Editing a minibinder against a Leptospira HPt domain

The target is an HPt domain-containing protein from Leptospira.

Target sequence: MLVDWNRLDSLKQGDDEEEAAWLREMVESLLTNMEVRVNNIAHFTKEKKDAELQAELHQTKGVSANFGLEDLRALVAEAEQKLKSGDVNVSYILTLKIPEIWKSTKEELKKKFGI

Starting binder sequence: SSLSKEARELKEEILVLLEEISAIGEEIINLYLKGVLDYEKYEEAKELIEEALKLDKEFKKLADKKSDDYKEIDRVHRAVLRYRKFHREIFEN

Folding the sequences together gives this model.
């Protein structure tokens, strides 16, 4: 699933307008920051900067898990695991799929929050 | 509103604490999204949150549950709980 909506909704503390507005603002910040991270992953893959790639994959995994971006989380987790185990070329193949999954995830978030 | 002086003072303190919690919370979230966990800010926010939760209990002993003031403070209380939950998730998981 692109987004675990139960996980994302669980960040709110109620259904009132103030909680909904807060979650929208958090998602707006997430969209901006995740775009940078996805671009960094692509850059580090291209330049074969493995240490930087591993750090970026790890951070992307953590943020994705927290916001319920489940397909992105699973993909970056596998790419990180392959990189750490020395299967570098397999990791690179996986990272090349990240922009497409992020694009789909971003479209779902924008549609849900009217952004 | 017909709040007692004591309840008015508690309400003012709670609203100030929410402003401080929100400001630190925004800094924490922005740093977190950039990959930085600032444990000093986490501890500071935790102290403010605990104080706000304490004052919420005291205010609610004094205020009419049906008043607009009570409803306003209850919304603040939920926002404080939200910050606590989110901060715990990013710093302790």

All structures and binding changes described here are computational predictions, not experimental observations.

The first step is p.Phe86Val, in the binder's third helix. In silico, affinity improves greatly over the starting design. Phe86 rests against the target's Leu11, whereas valine meets its Trp22. The binder's Glu26 also gains a hydrogen bond to Trp22, and its Lys85 reaches the target's Leu11 and Lys12 backbone. The smaller side chain may let the surfaces settle together. This variant becomes the current lead.

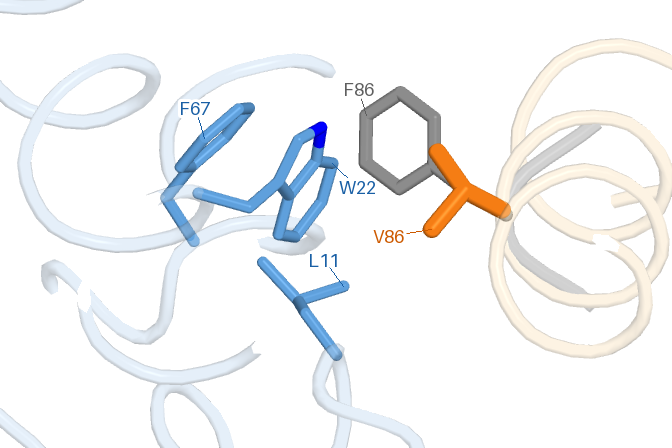
The p.Phe86Val edit, with the old side chain gray, the new one orange, and target residues Leu11, Trp22 and Phe67 blue. Only one of the repeated predictions is pictured each time, with dashes for its possible hydrogen bonds; the text follows the consensus of the predictions, so the two can differ.

Next comes p.Leu33Met, in the first helix. Predicted affinity is lower than the current lead's. Both side chains nestle among the target's Ser29, Leu30, Asn33 and Phe67, and a backbone hydrogen bond to its Arg37 persists. The contacts do not explain the loss, though flexible methionine may cost more to hold still.

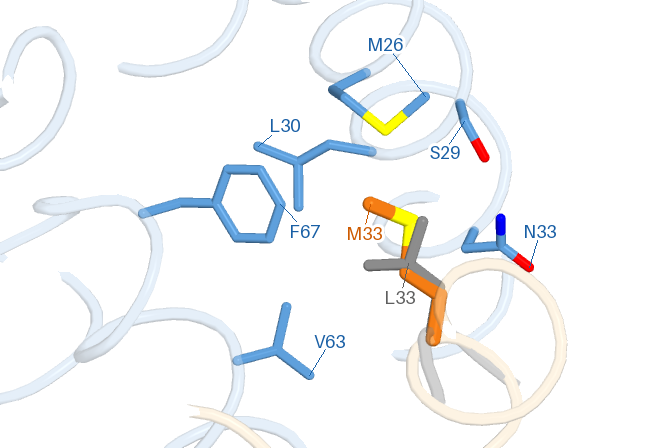
The p.Leu33Met edit among target residues Ser29, Leu30, Asn33 and Phe67.

The following step pairs p.Tyr83Leu with p.Lys85Thr in the third helix. There is reason to expect much weaker binding. Tyr83 only grazes the target's Trp22, but Lys85 lies against its Leu11 and hydrogen-bonds to Gln13 and the backbone of Ser10 and Lys12. The variant has no reliable bound structure. Threonine is probably too short to replace lysine here, although the two edits' effects cannot be separated.

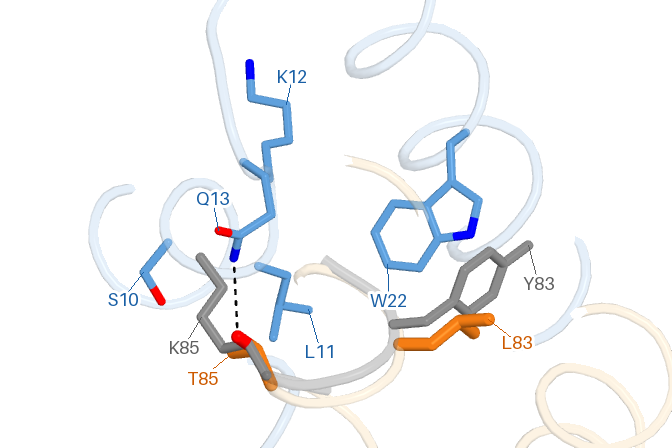
The p.Tyr83Leu and p.Lys85Thr edits with target residues Ser10 through Gln13 and Trp22.

For p.Arg75Asp, also in the third helix, we'd expect binding to be far weaker than the current lead's. Arg75 forms a salt bridge with the target's Glu18. The variant's placement is uncertain, but reversing the charge plausibly turns that attraction into repulsion.

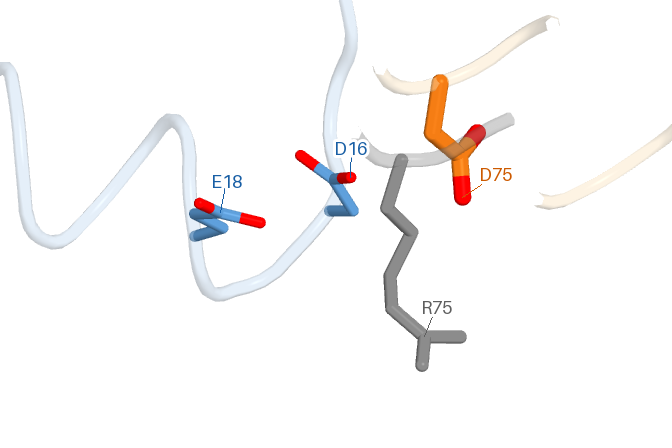
The p.Arg75Asp edit with target residues Asp16 and Glu18.

Further along that helix is p.Arg82His. Computed affinity declines sharply. Arg82 lies across the target's Gln13, Glu19 and Trp22 and forms a salt bridge with Glu19. No dependable arrangement emerges for histidine, which, being shorter and mostly neutral, probably supplies neither the reach nor the charge.

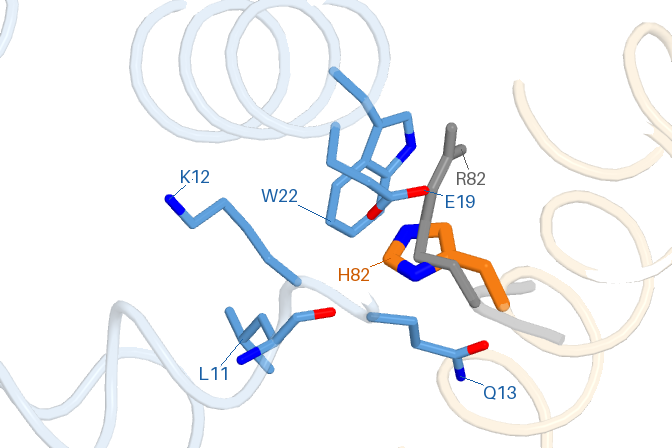
The p.Arg82His edit beside target residues Gln13, Glu19 and Trp22.

The next step combines p.Asn30Ser in the first helix with p.Arg82Leu. Against the current lead, modelled affinity is much lower. Asn30 merely brushes the target's Asn33, so losing the arginine's salt bridge is the likelier cause. That remains an inference, since the edits come together and the new contacts are unresolved.

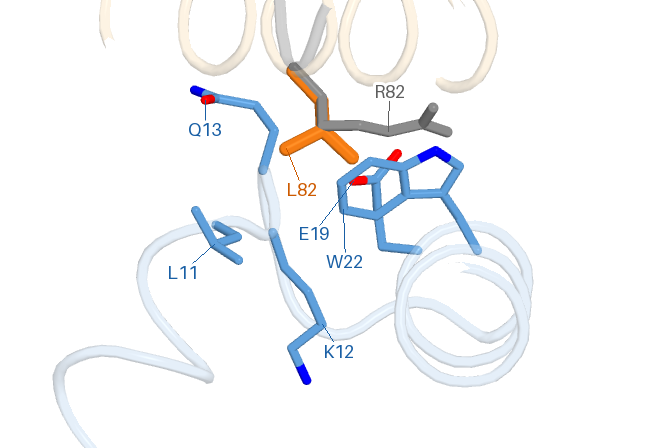
The p.Arg82Leu edit, laid onto the earlier design's pose, with target residues Gln13, Glu19 and Trp22.

With p.Lys85Arg, there is reason to expect weaker binding. Arginine keeps lysine's contacts and adds a hydrogen bond to the backbone of the target's Leu11, but the binder's Arg82 loses its packing against the target's Glu19. The bulkier tip may disturb its neighbour, so an extra hydrogen bond need not be a net gain.

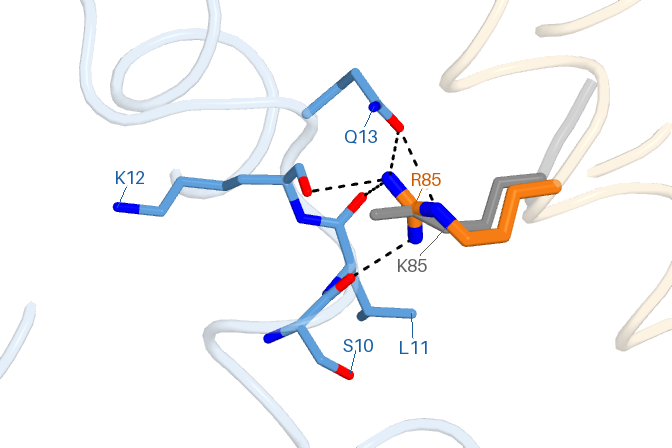
The p.Lys85Arg edit alongside target residues Ser10, Leu11, Lys12 and Gln13.

Another step joins p.Leu33His to p.Gly35Tyr, in the loop after the first helix. We'd expect this pair to bind far more weakly than the current lead. Leu33 occupies a partly hydrophobic patch, while Gly35 skims the target's Arg37 and Gln59. The variant cannot be placed with confidence. A polar ring in the patch, a bulky ring in the loop, or both could be responsible.

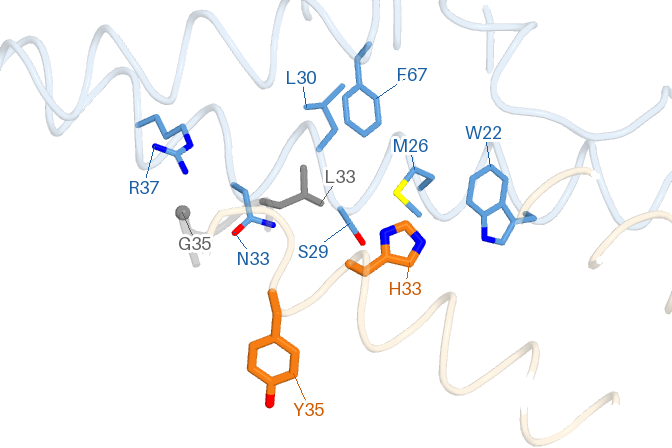
The p.Leu33His and p.Gly35Tyr edits, laid onto the earlier design's pose, with target residues Leu30, Asn33, Arg37 and Phe67.

Next is p.Leu33Ile. In silico, affinity declines relative to the current lead. Isoleucine still meets the target's Leu30, Asn33 and Phe67 but loses Ser29. New contacts from the binder's Asn30 and Lys34 do not appear to compensate. Since leucine and isoleucine are isomers, the difference probably lies in where the side chain branches.

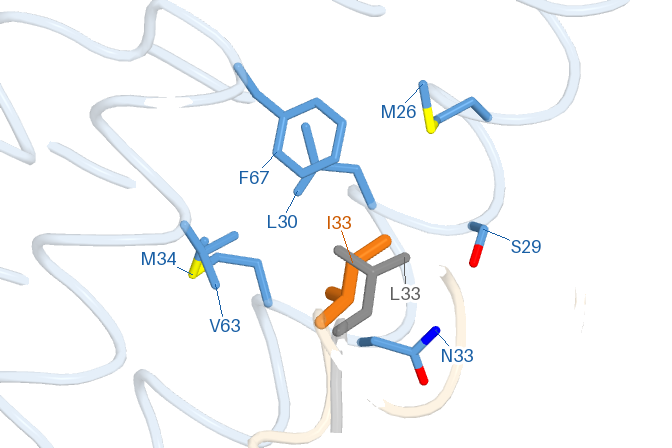
The p.Leu33Ile edit with target residues Ser29, Leu30, Asn33 and Phe67.

At the same position, p.Leu33Thr gives much lower predicted affinity than the current lead. Threonine also loses the target's Ser29, and it hydrogen-bonds to Asn33 while the backbone bond to Arg37 disappears. The binder's Glu26 also ends up near the target's like-charged Glu25. A small polar side chain seems a poor substitute for leucine's hydrophobic bulk.

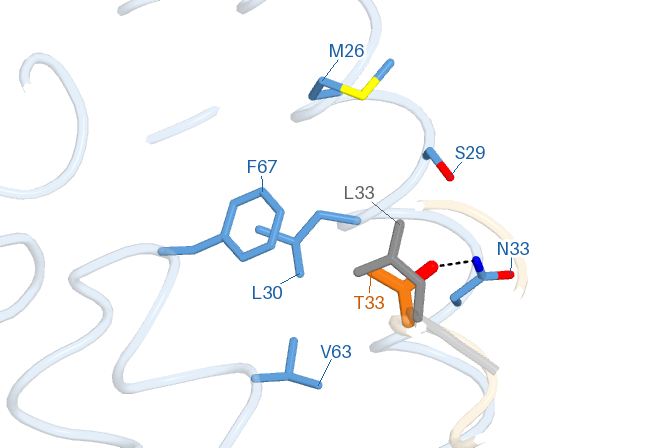
The p.Leu33Thr edit near target residues Leu30, Asn33 and Phe67.

Back in the third helix, p.Val86Tyr is expected to make binding much weaker. Where valine touches the target's Trp22, tyrosine also reaches Leu11 and Met26 and hydrogen-bonds to Asn66. However, the binder's Tyr32 loses its own bond to Asn66 and its packing on the target's Val63, and the binder's Glu26 loses its bond to Trp22. The large ring seems to gain contacts at other residues' expense.

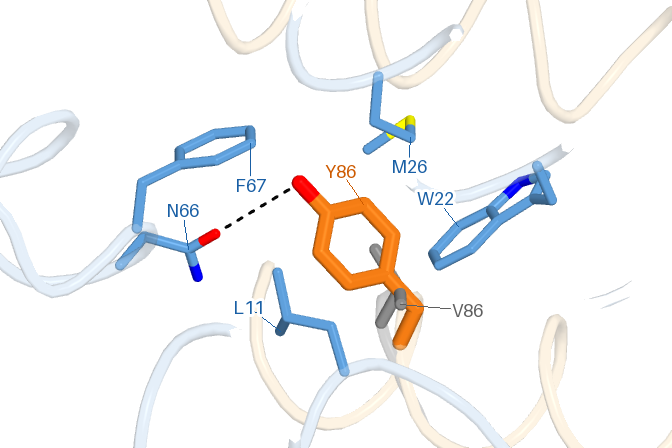
The p.Val86Tyr edit among target residues Leu11, Trp22, Met26 and Asn66.

For p.Val86Leu, we'd expect binding far weaker than the current lead's. Leucine still touches the target's Trp22, but the binder's Leu81 parts from the target's Gln13. The binder's Lys85 loses the target's Leu11 and Lys12 and sits near its positively charged Arg7. Together with phenylalanine and tyrosine, this suggests that position 86 has little room for anything larger than valine.

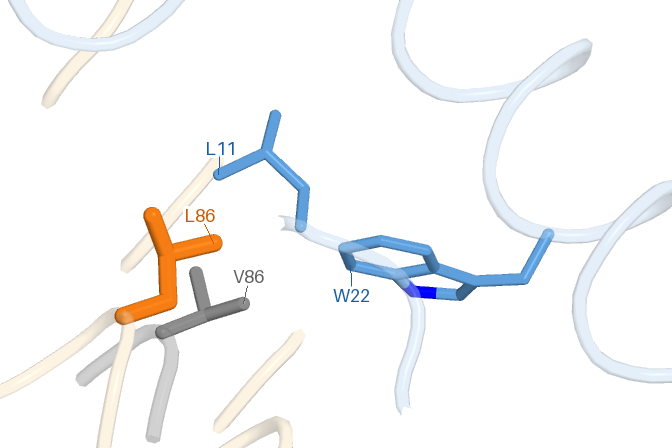
The p.Val86Leu edit with target residues Leu11 and Trp22.

The next step pairs p.Leu18Lys in the first helix with p.Asp56Ile in the second. Computed affinity improves over the current lead. Neither original residue makes lasting contact with the target, and nor does Ile56, but Lys18 forms a salt bridge with the target's Glu18. That bridge is a plausible explanation, though neither edit is tested alone. Both join Val86 in the current lead.

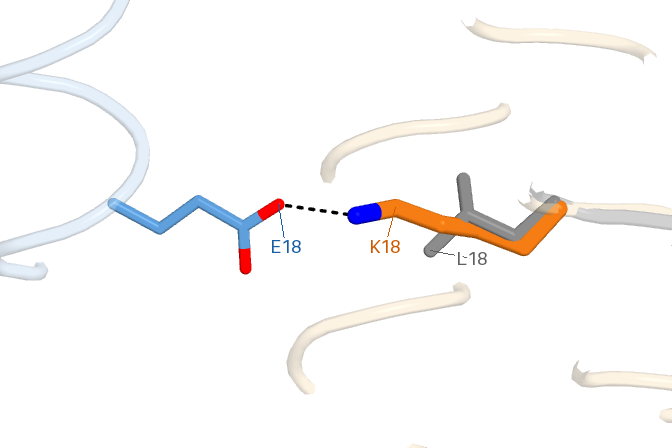
The binder's p.Leu18Lys edit with the target's Glu18.

Then comes p.Glu26Asn, in the first helix. Predicted affinity is higher than the current lead's. Asparagine keeps the hydrogen bond to the target's Trp22 and adds packing against its Met26. The binder's Ile29 now meets Trp22 too, and its Asn30 hydrogen-bonds to the target's Ser29. A shorter, neutral side chain may fit better beside this acidic target helix. The edit is carried forward.

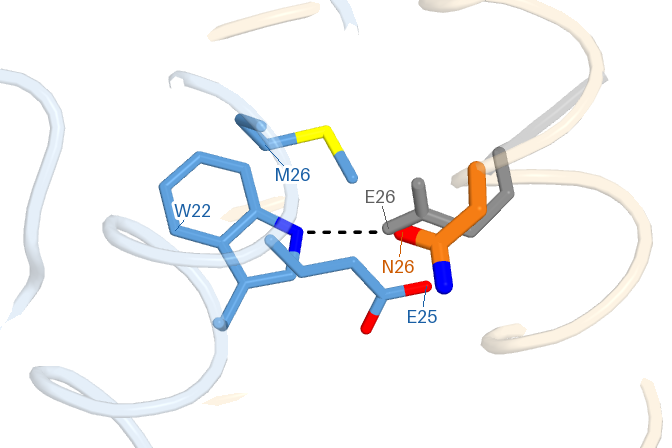
The p.Glu26Asn edit beside target residues Trp22, Glu25 and Met26.

With p.Arg82Phe, there is reason to expect a large loss of binding. In the current lead, Arg82 touches the target's Lys12, Gln13 and Trp22 and pairs with its Glu19. The variant yields no trustworthy complex. As with histidine and leucine, the result suggests that this site needs arginine's combination of length and charge.

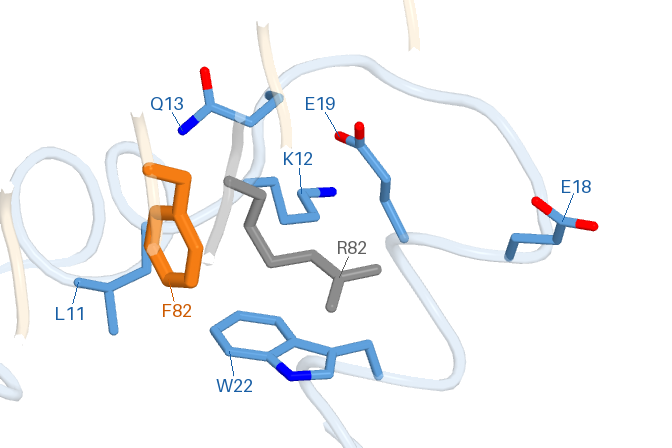
The p.Arg82Phe edit with target residues Lys12, Gln13, Glu19 and Trp22.

For the loop edit p.Gly35Ser, we'd expect much weaker binding than the current lead's. Glycine's faint contact with the target's Arg37 and Gln59 does not explain this, and serine's contacts cannot be established. The loop may need a backbone shape that glycine adopts most easily, or may lack room for a side chain.

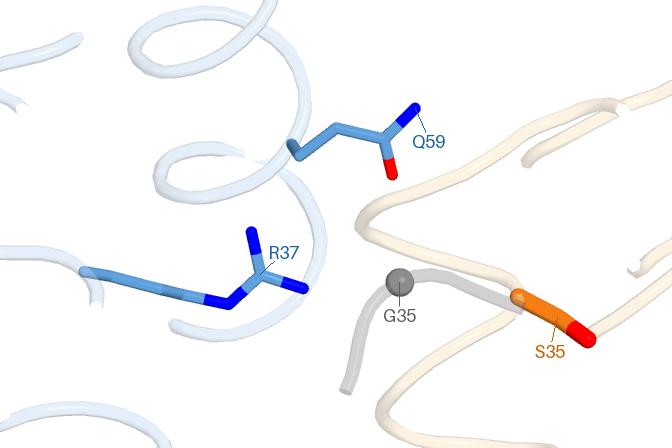
The p.Gly35Ser edit near target residues Arg37 and Gln59.

In the first helix, p.Asn30Gln leaves in silico affinity on par with the current lead. Both amides hydrogen-bond to the target's Ser29, so the extra length seems to matter little. The current lead keeps Asn30.

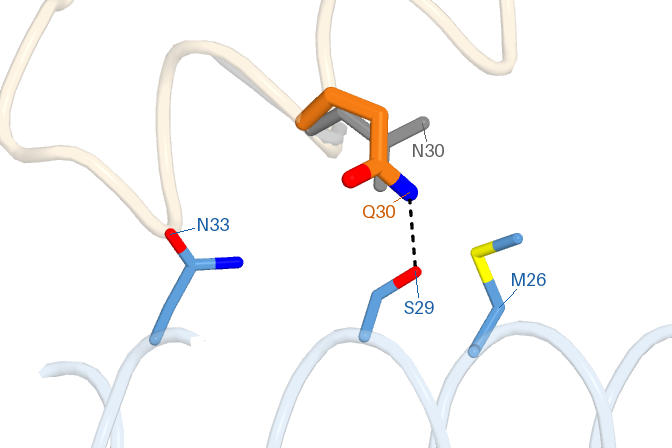
The p.Asn30Gln edit with target residues Met26, Ser29 and Asn33.

The best design overall carries p.Leu18Lys, p.Glu26Asn, p.Asp56Ile and p.Phe86Val. It is predicted to bind far better than the starting design, with a confidently modelled interface.

Final binder sequence: SSLSKEARELKEEILVLKEEISAIGNEIINLYLKGVLDYEKYEEAKELIEEALKLIKEFKKLADKKSDDYKEIDRVHRAVLRYRKVHREIFEN

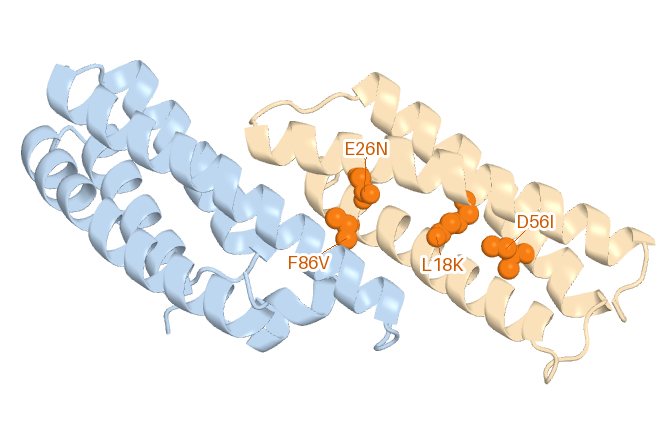
The whole final complex, with the target pale blue, the binder pale orange, and side chains that differ from the start as orange spheres.

The predictions favor a binder whose first and third helices combine closely fitted packing with positive charge. On the binder, that means leucine at 33 against the target's Leu30 and Phe67, compact valine at 86 against its Leu11 and Trp22, and neutral asparagine at 26 beside its Trp22 and Met26. The binder's Ile29 and Tyr32 extend this surface, though neither is varied, and either amide serves at position 30.

Around that core, the predictions favor long basic side chains: Arg82 for the target's Glu19, Arg75 and probably Lys18 for its Glu18, and Lys85 for the backbone around its Leu11. The binder's Arg78 and Glu89, also unvaried, pair with the target's Asp16 and Arg7. The predictions argue against enlarging position 86, reshaping Leu33 or making it polar, replacing Gly35, giving up Arg75 or Arg82, and treating arginine as interchangeable with Lys85.